Engineer: The target is a FAS1 domain-containing protein from fabid plants, possibly just one domain of it, and the binder is a nanobody. Where does it sit?

Target sequence: MGLQHLFMILFLFGFAKSQPTIHPFNHTDLQAAIGDMRARSFYGFAMLLQMLNGTSQPSRELTYLMPGDRELSASAMSADEIEDFLLSHAILMPLYFNDLSHFPTGTLVPSGMDSRMIRIHNRGRGDYFVNNAQIVSVNVCLNSVIKCHGVDAIIEYD

Starting nanobody: EVQLVESGGGLVQPGGSLTLSCAASGMTFEFATMAWYRQAPGKKRELVAGIRWTGRTNYMDSVKGRFTISRDNAKNSVYLQMNSLRAEDTAVYYCARKEKTSLRPETPVPSWGQGTLVTVSS

Computed backbone of the complex, before any changes:
């Protein structure tokens, strides 16, 4: 049982004296997530995050869904598209893989793209998808309130 | 329902300053790309300044160095500080939410404010 699930259980039973909420987090949490991404060979995604002004990063906890470096290099993404790409690869909730794996198949979660949702699919035998992309590296970010998982494709909407 | 409410417009002499404010509700403001547009009588509405969810900004050439866009995510608000105002800055100024982070004029605007009039007159 992970610390995240124990925290939720203790919170529900009133074990915590203070109410932890979604914390607006800053450079330290982002840099820890970037470090974890680099340690697991997600260099392209880590670089895209570092190219943005860190003082302007989202203040809420979220989950990044990271295509691998091969998928990113093949995408032909222009510099003008980086910010939209990052929003399209973010779930606006901090989700460990265990959280994702307990959603009923077809569950819609909010993405960083305004009004757009990500559909979580369970296709059996531990095959979990976010829209068209399969989750292939779980719980990559372990040292931050920002969660992240590797996916095998650029996430498409519709 | 997304609502954008502008304020701060008025009459000002050339060389003067105004601060426009836009309060947003009914949206996830932190991740929104926000912009100010203006429309002078008989002219097309034009993009004046924009600010992305990352805080990166863009300005039309004629206002660079004179206008500053900013955001306060805790107040769900975007601001336009206008300095060194000129007669050609006279327009109705509109707060806008952009559909994408692109600040190109052709990028769709799903939500507009009601507008606030700025008159620069000697």
């Amino acid at each position: 049982m992970g610390l995240q699930h124990l925290f939720m259980i203790l919170f529900l039973f009133g074990f915590a004296k203070s109410q932890p909420t979604i914390h607006p987090f800053n450079h330290t949490d982002l840099q820890a997530a970037i470090g974890d991404m680099r340690a697991r060979s997600f260099y392209g995604f880590a670089m895209l995050l570092q190219m943005l002004n860190g003082t302007s990063q989202p203040s809420r906890e979220l989950t990044y869904l990271m295509p691998g470096d091969r998928e990113l290099s093949a995408s032909a993404m222009s510099a003008d598209e980086i910010e939209d790409f990052l929003l399209s690869h973010a779930i606006l909730m901090p989700l460990y893989f265990n959280d994702l794996s307990h959603f009923p198949t077809g569950t819609l979660v909010p993405s960083g793209m305004d009004s757009r949702m990500i559909r979580i699919h369970n296709r059996g035998r531990g095959d979990y998808f976010v829209n068209n992309a399969q989750i292939v590296s779980v719980n990559v970010c372990l040292n931050s309130v920002i969660k992240c998982h590797g996916v095998d494709a650029i996430i498409e909407y519709d | 329902e997304v609502q954008l409410v502008e304020s701060g417009g008025g009459l000002v002499q050339p060389g003067g300053s105004l601060t426009l404010s836009c309060a947003a509700s009914g949206m996830t403001f932190e991740f929104a790309t926000m912009a100010w547009y203006r429309q002078a009588p008989g002219k097309k509405r034009e993009l004046v300044a924009g600010i992305r969810w990352t805080g990166r900004t863009n300005y039309m050439d004629s206002v660079k160095g004179r206008f500053t866009i900013s955001r306060d995510n805790a107040k769900n608000s975007v601001y336009l500080q206008m300095n060194s105002l000129r007669a050609e800055d006279t327009a109705v100024y509109y707060c806008a939410r952009k559909e994408k982070t692109s600040l190109r004029p052709e990028t769709p605007v799903p939500s507009w404010g009601q507008g606030t009039l700025v008159t620069v007159s000697s």

Analyst: The site combines a hydrophobic patch (target P58, L87 and L92) with acidic helix residues D80, E83 and D84, flanked by loops carrying R60 and D114. Numbering is sequential along each chain, with no antibody scheme. All structures and effects on binding are computed, not measured.

Engineer: Binder T101, in CDR3, lies against target E83 and D84 and hydrogen-bonds to D84. What does T101K do?

Analyst: It is predicted to diminish binding. No reliable pose emerges, but lysine lacks the hydroxyl and may be too long to fit, despite the acids nearby.

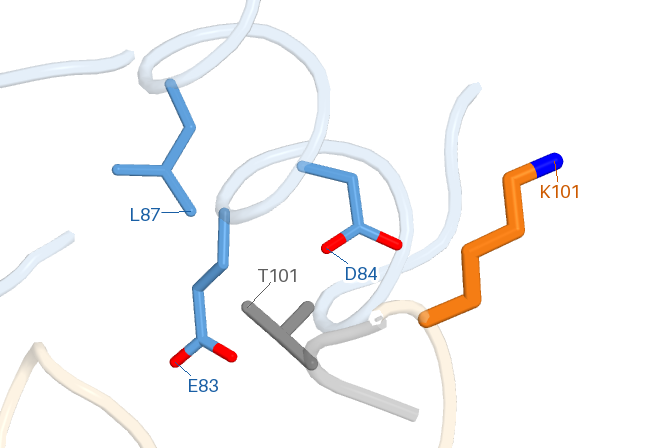
T101K beside target E83, D84 and L87, with the old side chain gray, the new one orange and target residues blue. Each close-up shows one of several predicted models, with close polar atoms joined by dashes; some don't hold up in repeat predictions, and the text doesn't count them.

Engineer: Its CDR3 neighbor K100 only grazes target D84. How about K100G?

Analyst: Predicted binding is about the same, so the start remains the current lead. The pose is uncertain, though the tie suggests that lysine contributes little.

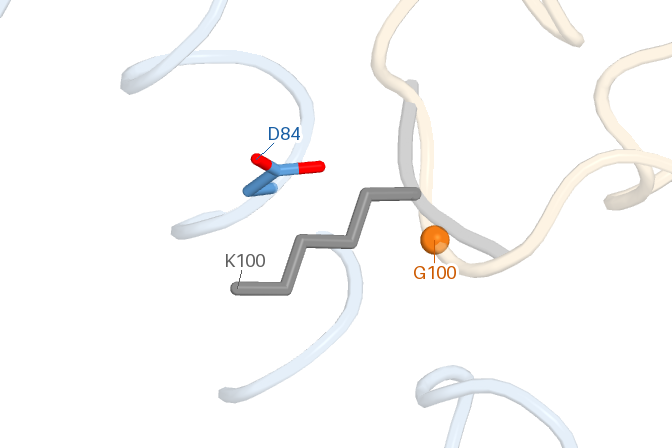
K100G beside target D84.

Engineer: In CDR1, E30 contacts target P58, hydrogen-bonds to S59 and the loop backbone, and forms a salt bridge with R60. What about E30T?

Analyst: That candidate is a poorer predicted binder, with no dependable pose. Threonine is neutral and shorter, so it probably cannot reproduce that polar network.

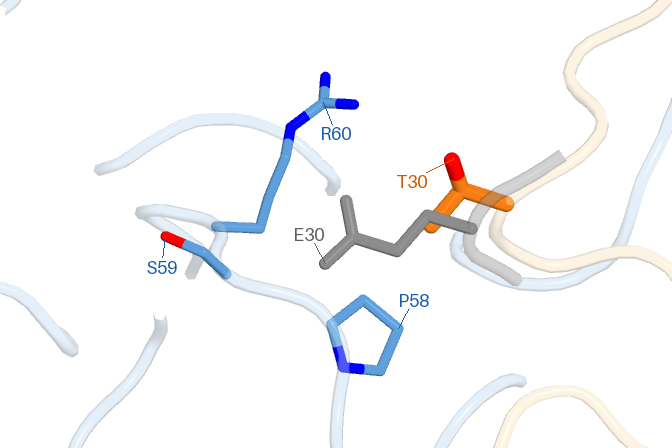
E30T with target P58, S59 and R60.

Engineer: Suppose K100Y puts a ring where lysine brushes target D84.

Analyst: The calculation disfavors it. The ring may be too bulky, but there is no trustworthy pose to show that.

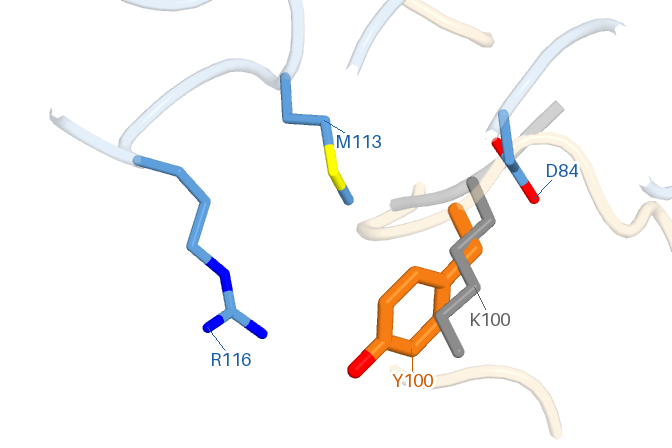
K100Y near target D84, M113 and R116.

Engineer: W53, in CDR2, rests against target P58, E83, L86 and L87. What happens with W53F?

Analyst: The modelled interaction gets weaker. The placement is unresolved, but the smaller ring plausibly covers less of this largely hydrophobic surface.

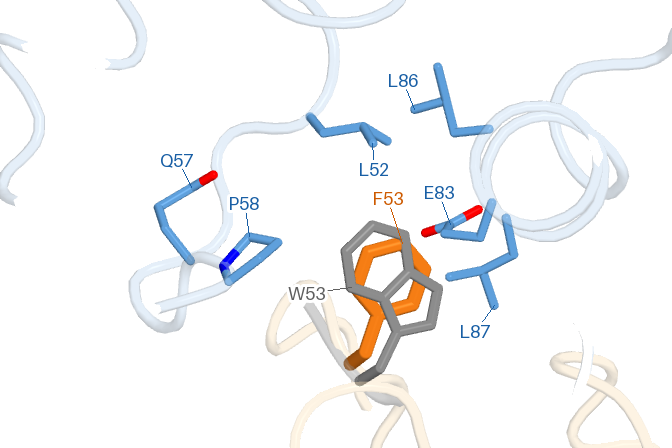
W53F among target residues including P58, E83, L86 and L87.

Engineer: And K100D, reversing the charge at that glancing contact with target D84?

Analyst: It is expected to be a weaker binder. Repulsion from D84 is a reasonable inference, although the geometry is uncertain.

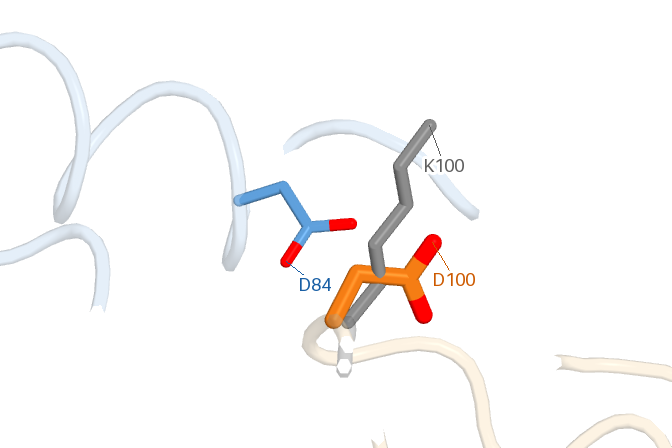
K100D laid onto the earlier design's pose, beside target D84.

Engineer: E30S puts a small hydroxyl in place of the glutamate bonded to target S59 and R60. How does it fare?

Analyst: It is disfavored by the calculation and has no settled pose. As with threonine, a hydroxyl seems unable to replace glutamate's reach and charge.

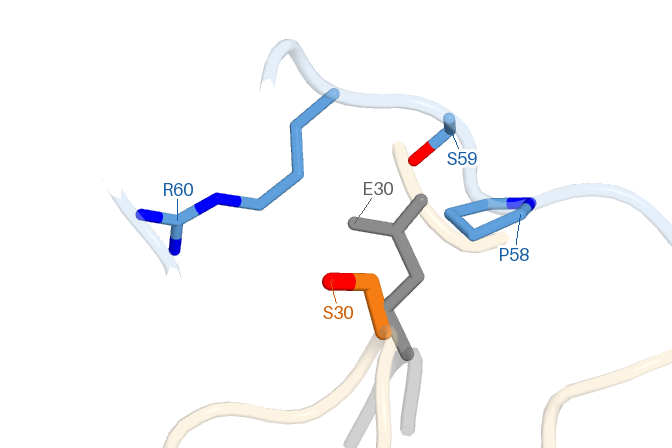
E30S with target P58, S59 and R60.

Engineer: T101S removes a methyl from the threonine lying against target E83 and D84. What follows?

Analyst: It is predicted to boost binding and becomes the current lead. Serine keeps the hydrogen bonds to D84 and adds one to the backbone of target D80. Binder T54 now touches target T55 and binder R56 bonds to the backbone of target A79, while binder F31 loses target L62. Dropping the methyl may let the hydroxyl settle closer to the helix.

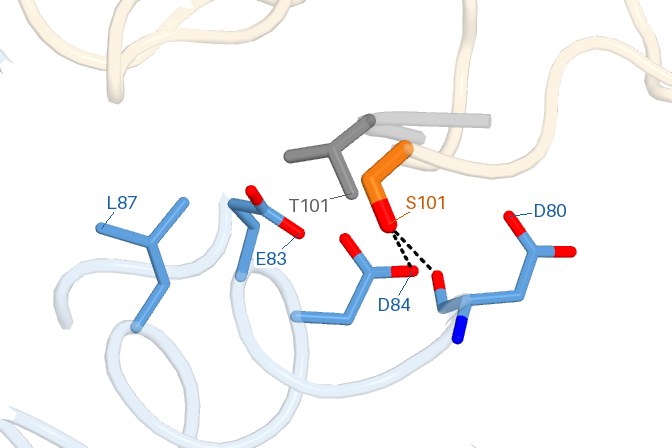
T101S with target D80, E83, D84 and L87.

Engineer: With S101 carried forward, F31 in CDR1 touches target P58, R60, L87 and L92. What does F31L do?

Analyst: Predicted binding holds about level, so F31 stays. Leucine keeps those contacts except R60. Binder R71 gains target S56, while the T54 contact with target T55 and the S101 bond to target D80 disappear. An aliphatic side chain apparently serves this patch about as well as a ring.

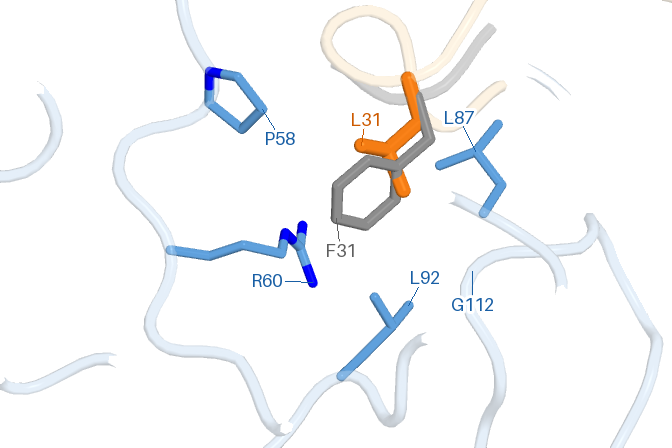
F31L with target P58, R60, L87, L92 and G112.

Engineer: In the current lead, W53 adds a hydrogen bond to the backbone of target E83 to its hydrophobic contacts. What about W53K?

Analyst: That is a far poorer predicted binder, with no credible pose. It probably sacrifices the ring's broad packing and puts a charge beside the target's leucines.

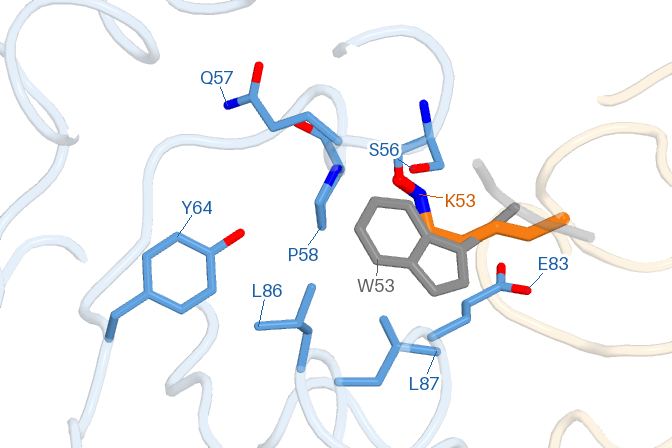
W53K among target residues including P58, E83, L86 and L87.

Engineer: R56, in CDR2, forms a salt bridge with target E83 and bonds to the A79 backbone. How does R56W compare?

Analyst: The modelled interaction gets weaker. Tryptophan only skims target T55, and binder W53 loses target P58, L86 and its bond to the E83 backbone. Arginine may therefore help hold the whole loop in place.

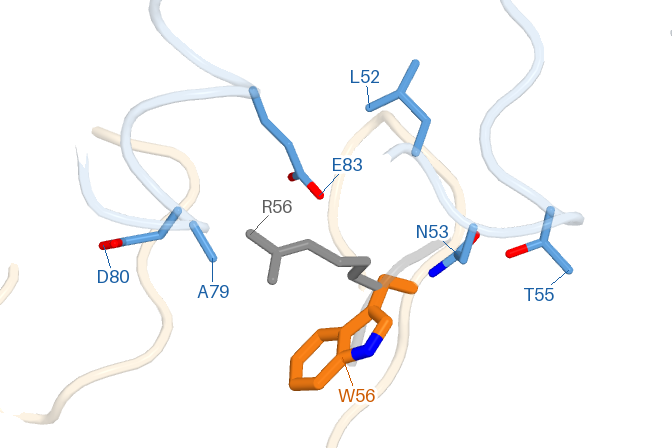
R56W near target residues including T55, A79, D80 and E83.

Engineer: What about K100S, where lysine still makes only marginal contact with target D84?

Analyst: It is predicted to diminish binding. Serine's contact is just as marginal, but binder E30 and R56 lose their bonds to the backbones of target S59 and A79, and binder T54 loses target T55. The effect may be indirect, through a shift in pose.

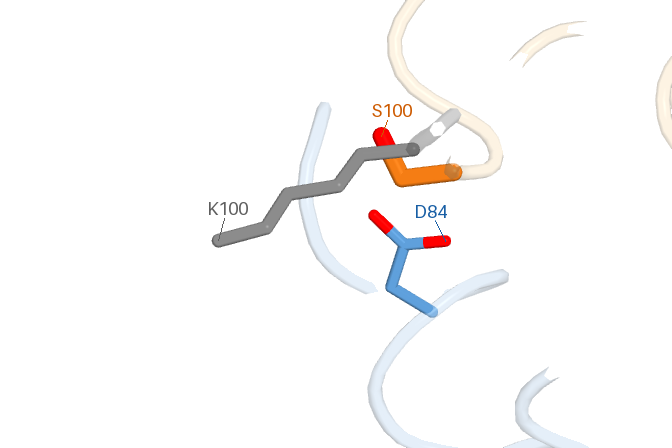
K100S beside target D84.

Engineer: T54, in CDR2, touches target T55 and E83, hydrogen-bonds to E83, and pairs backbone to backbone with S56. What does T54N do?

Analyst: It is expected to be a much weaker binder. It cannot be placed reliably, but the larger amide likely fits badly where a compact hydroxyl meets E83.

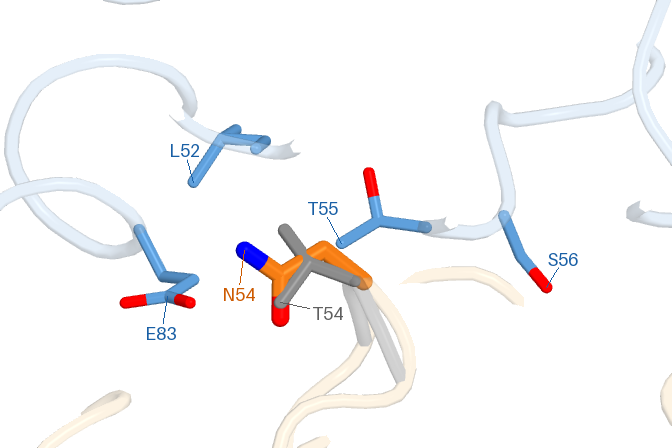
T54N laid onto the earlier design's pose, with target L52, T55, S56 and E83.

Engineer: And T54S, at that same contact with target T55, S56 and E83?

Analyst: The calculation has no real preference, so T54 stays. Serine keeps the E83 and S56 bonds, touches target L52 and bonds to T55 through its own backbone. This suggests that the hydroxyl matters more than the methyl.

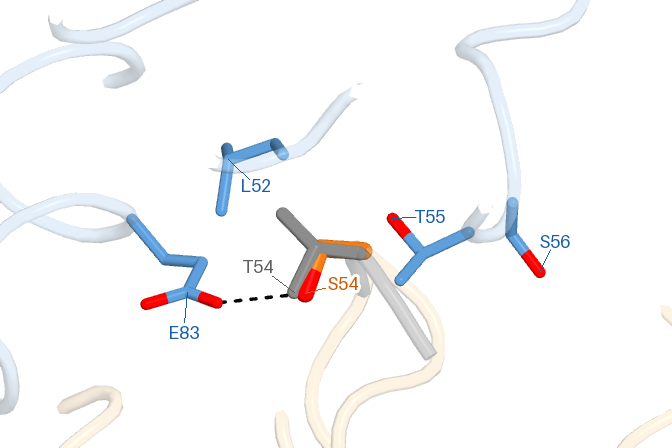
T54S with target L52, T55, S56 and E83.

Engineer: Binder G55, also in CDR2, has no consistent contact with the target. What comes of G55D?

Analyst: Predicted binding is essentially unchanged, and the substitution is not kept. Aspartate touches and hydrogen-bonds to target S56, perhaps gaining only enough to offset the water it sheds.

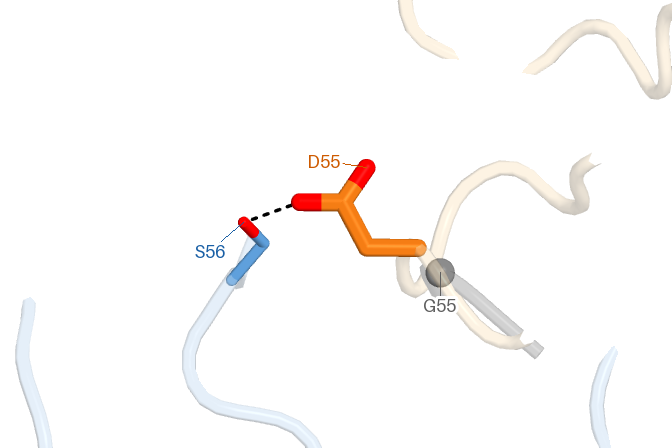
G55D beside target S56.

Engineer: R52, in CDR2, lies against target E83 and forms salt bridges with it and D80. What about R52T?

Analyst: That candidate is a better predicted binder and becomes the current lead. Threonine touches and hydrogen-bonds to E83. Binder E30, F31 and R56 gain packing against target R60, L62 and A79 respectively, while the contact with target T55 and the bonds to the A79 and D80 backbones go. A compact side chain may seat the loop well enough to outweigh the lost salt bridges.

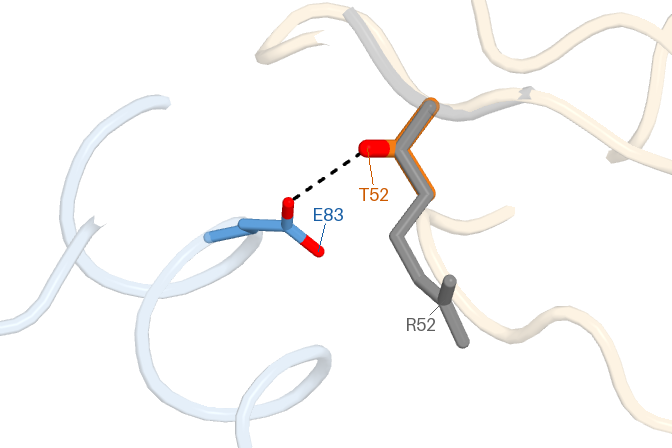
R52T beside target E83, with the old binder laid onto the new pose.

Engineer: On that R52T/T101S background, K100 still just brushes target D84. What does K100N do?

Analyst: It is favored by the calculation and becomes the current lead. Asparagine also scarcely reaches D84, so the contacts do not explain the gain.

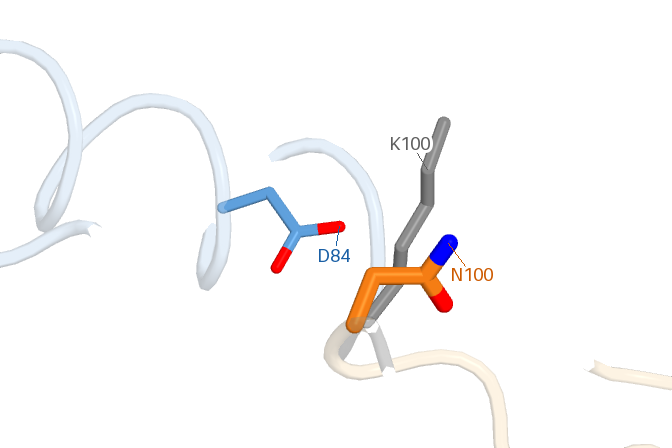
K100N beside target D84.

Engineer: Which candidate ranks highest overall?

Analyst: R52T/K100N/T101S, a far better predicted binder than the start, with a confidently modelled interface.

Its sequence: EVQLVESGGGLVQPGGSLTLSCAASGMTFEFATMAWYRQAPGKKRELVAGITWTGRTNYMDSVKGRFTISRDNAKNSVYLQMNSLRAEDTAVYYCARKENSSLRPETPVPSWGQGTLVTVSS

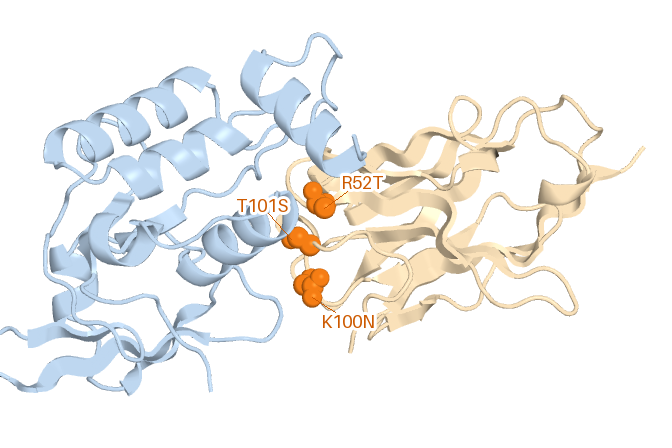
The final complex, with the target pale blue, the binder pale orange and the side chains of R52T/K100N/T101S as orange spheres.

Engineer: So what does this target want from a binder?

Analyst: The predictions favor small hydroxyl side chains against the acidic helix: threonine at binder position 52 and threonine or serine at 54 for target E83, and serine at 101 for target D84. Positive charge suits particular spots, with binder R56 pairing with target E83 and binder R97, never varied, with target D114. The hydrophobic patch favors tryptophan at binder position 53 and accepts phenylalanine or leucine at 31, while the target's R60 loop favors glutamate at 30. Asparagine is preferred at 100, for unclear reasons.

Above all, the predictions argue against lysine at binder position 53 and asparagine at 54. They also disfavor serine or threonine at 30, phenylalanine at 53, tryptophan at 56, lysine at 101, and tyrosine, aspartate or serine at 100. Even on this acidic surface, a side chain's fit appears to count for more than extra positive charge.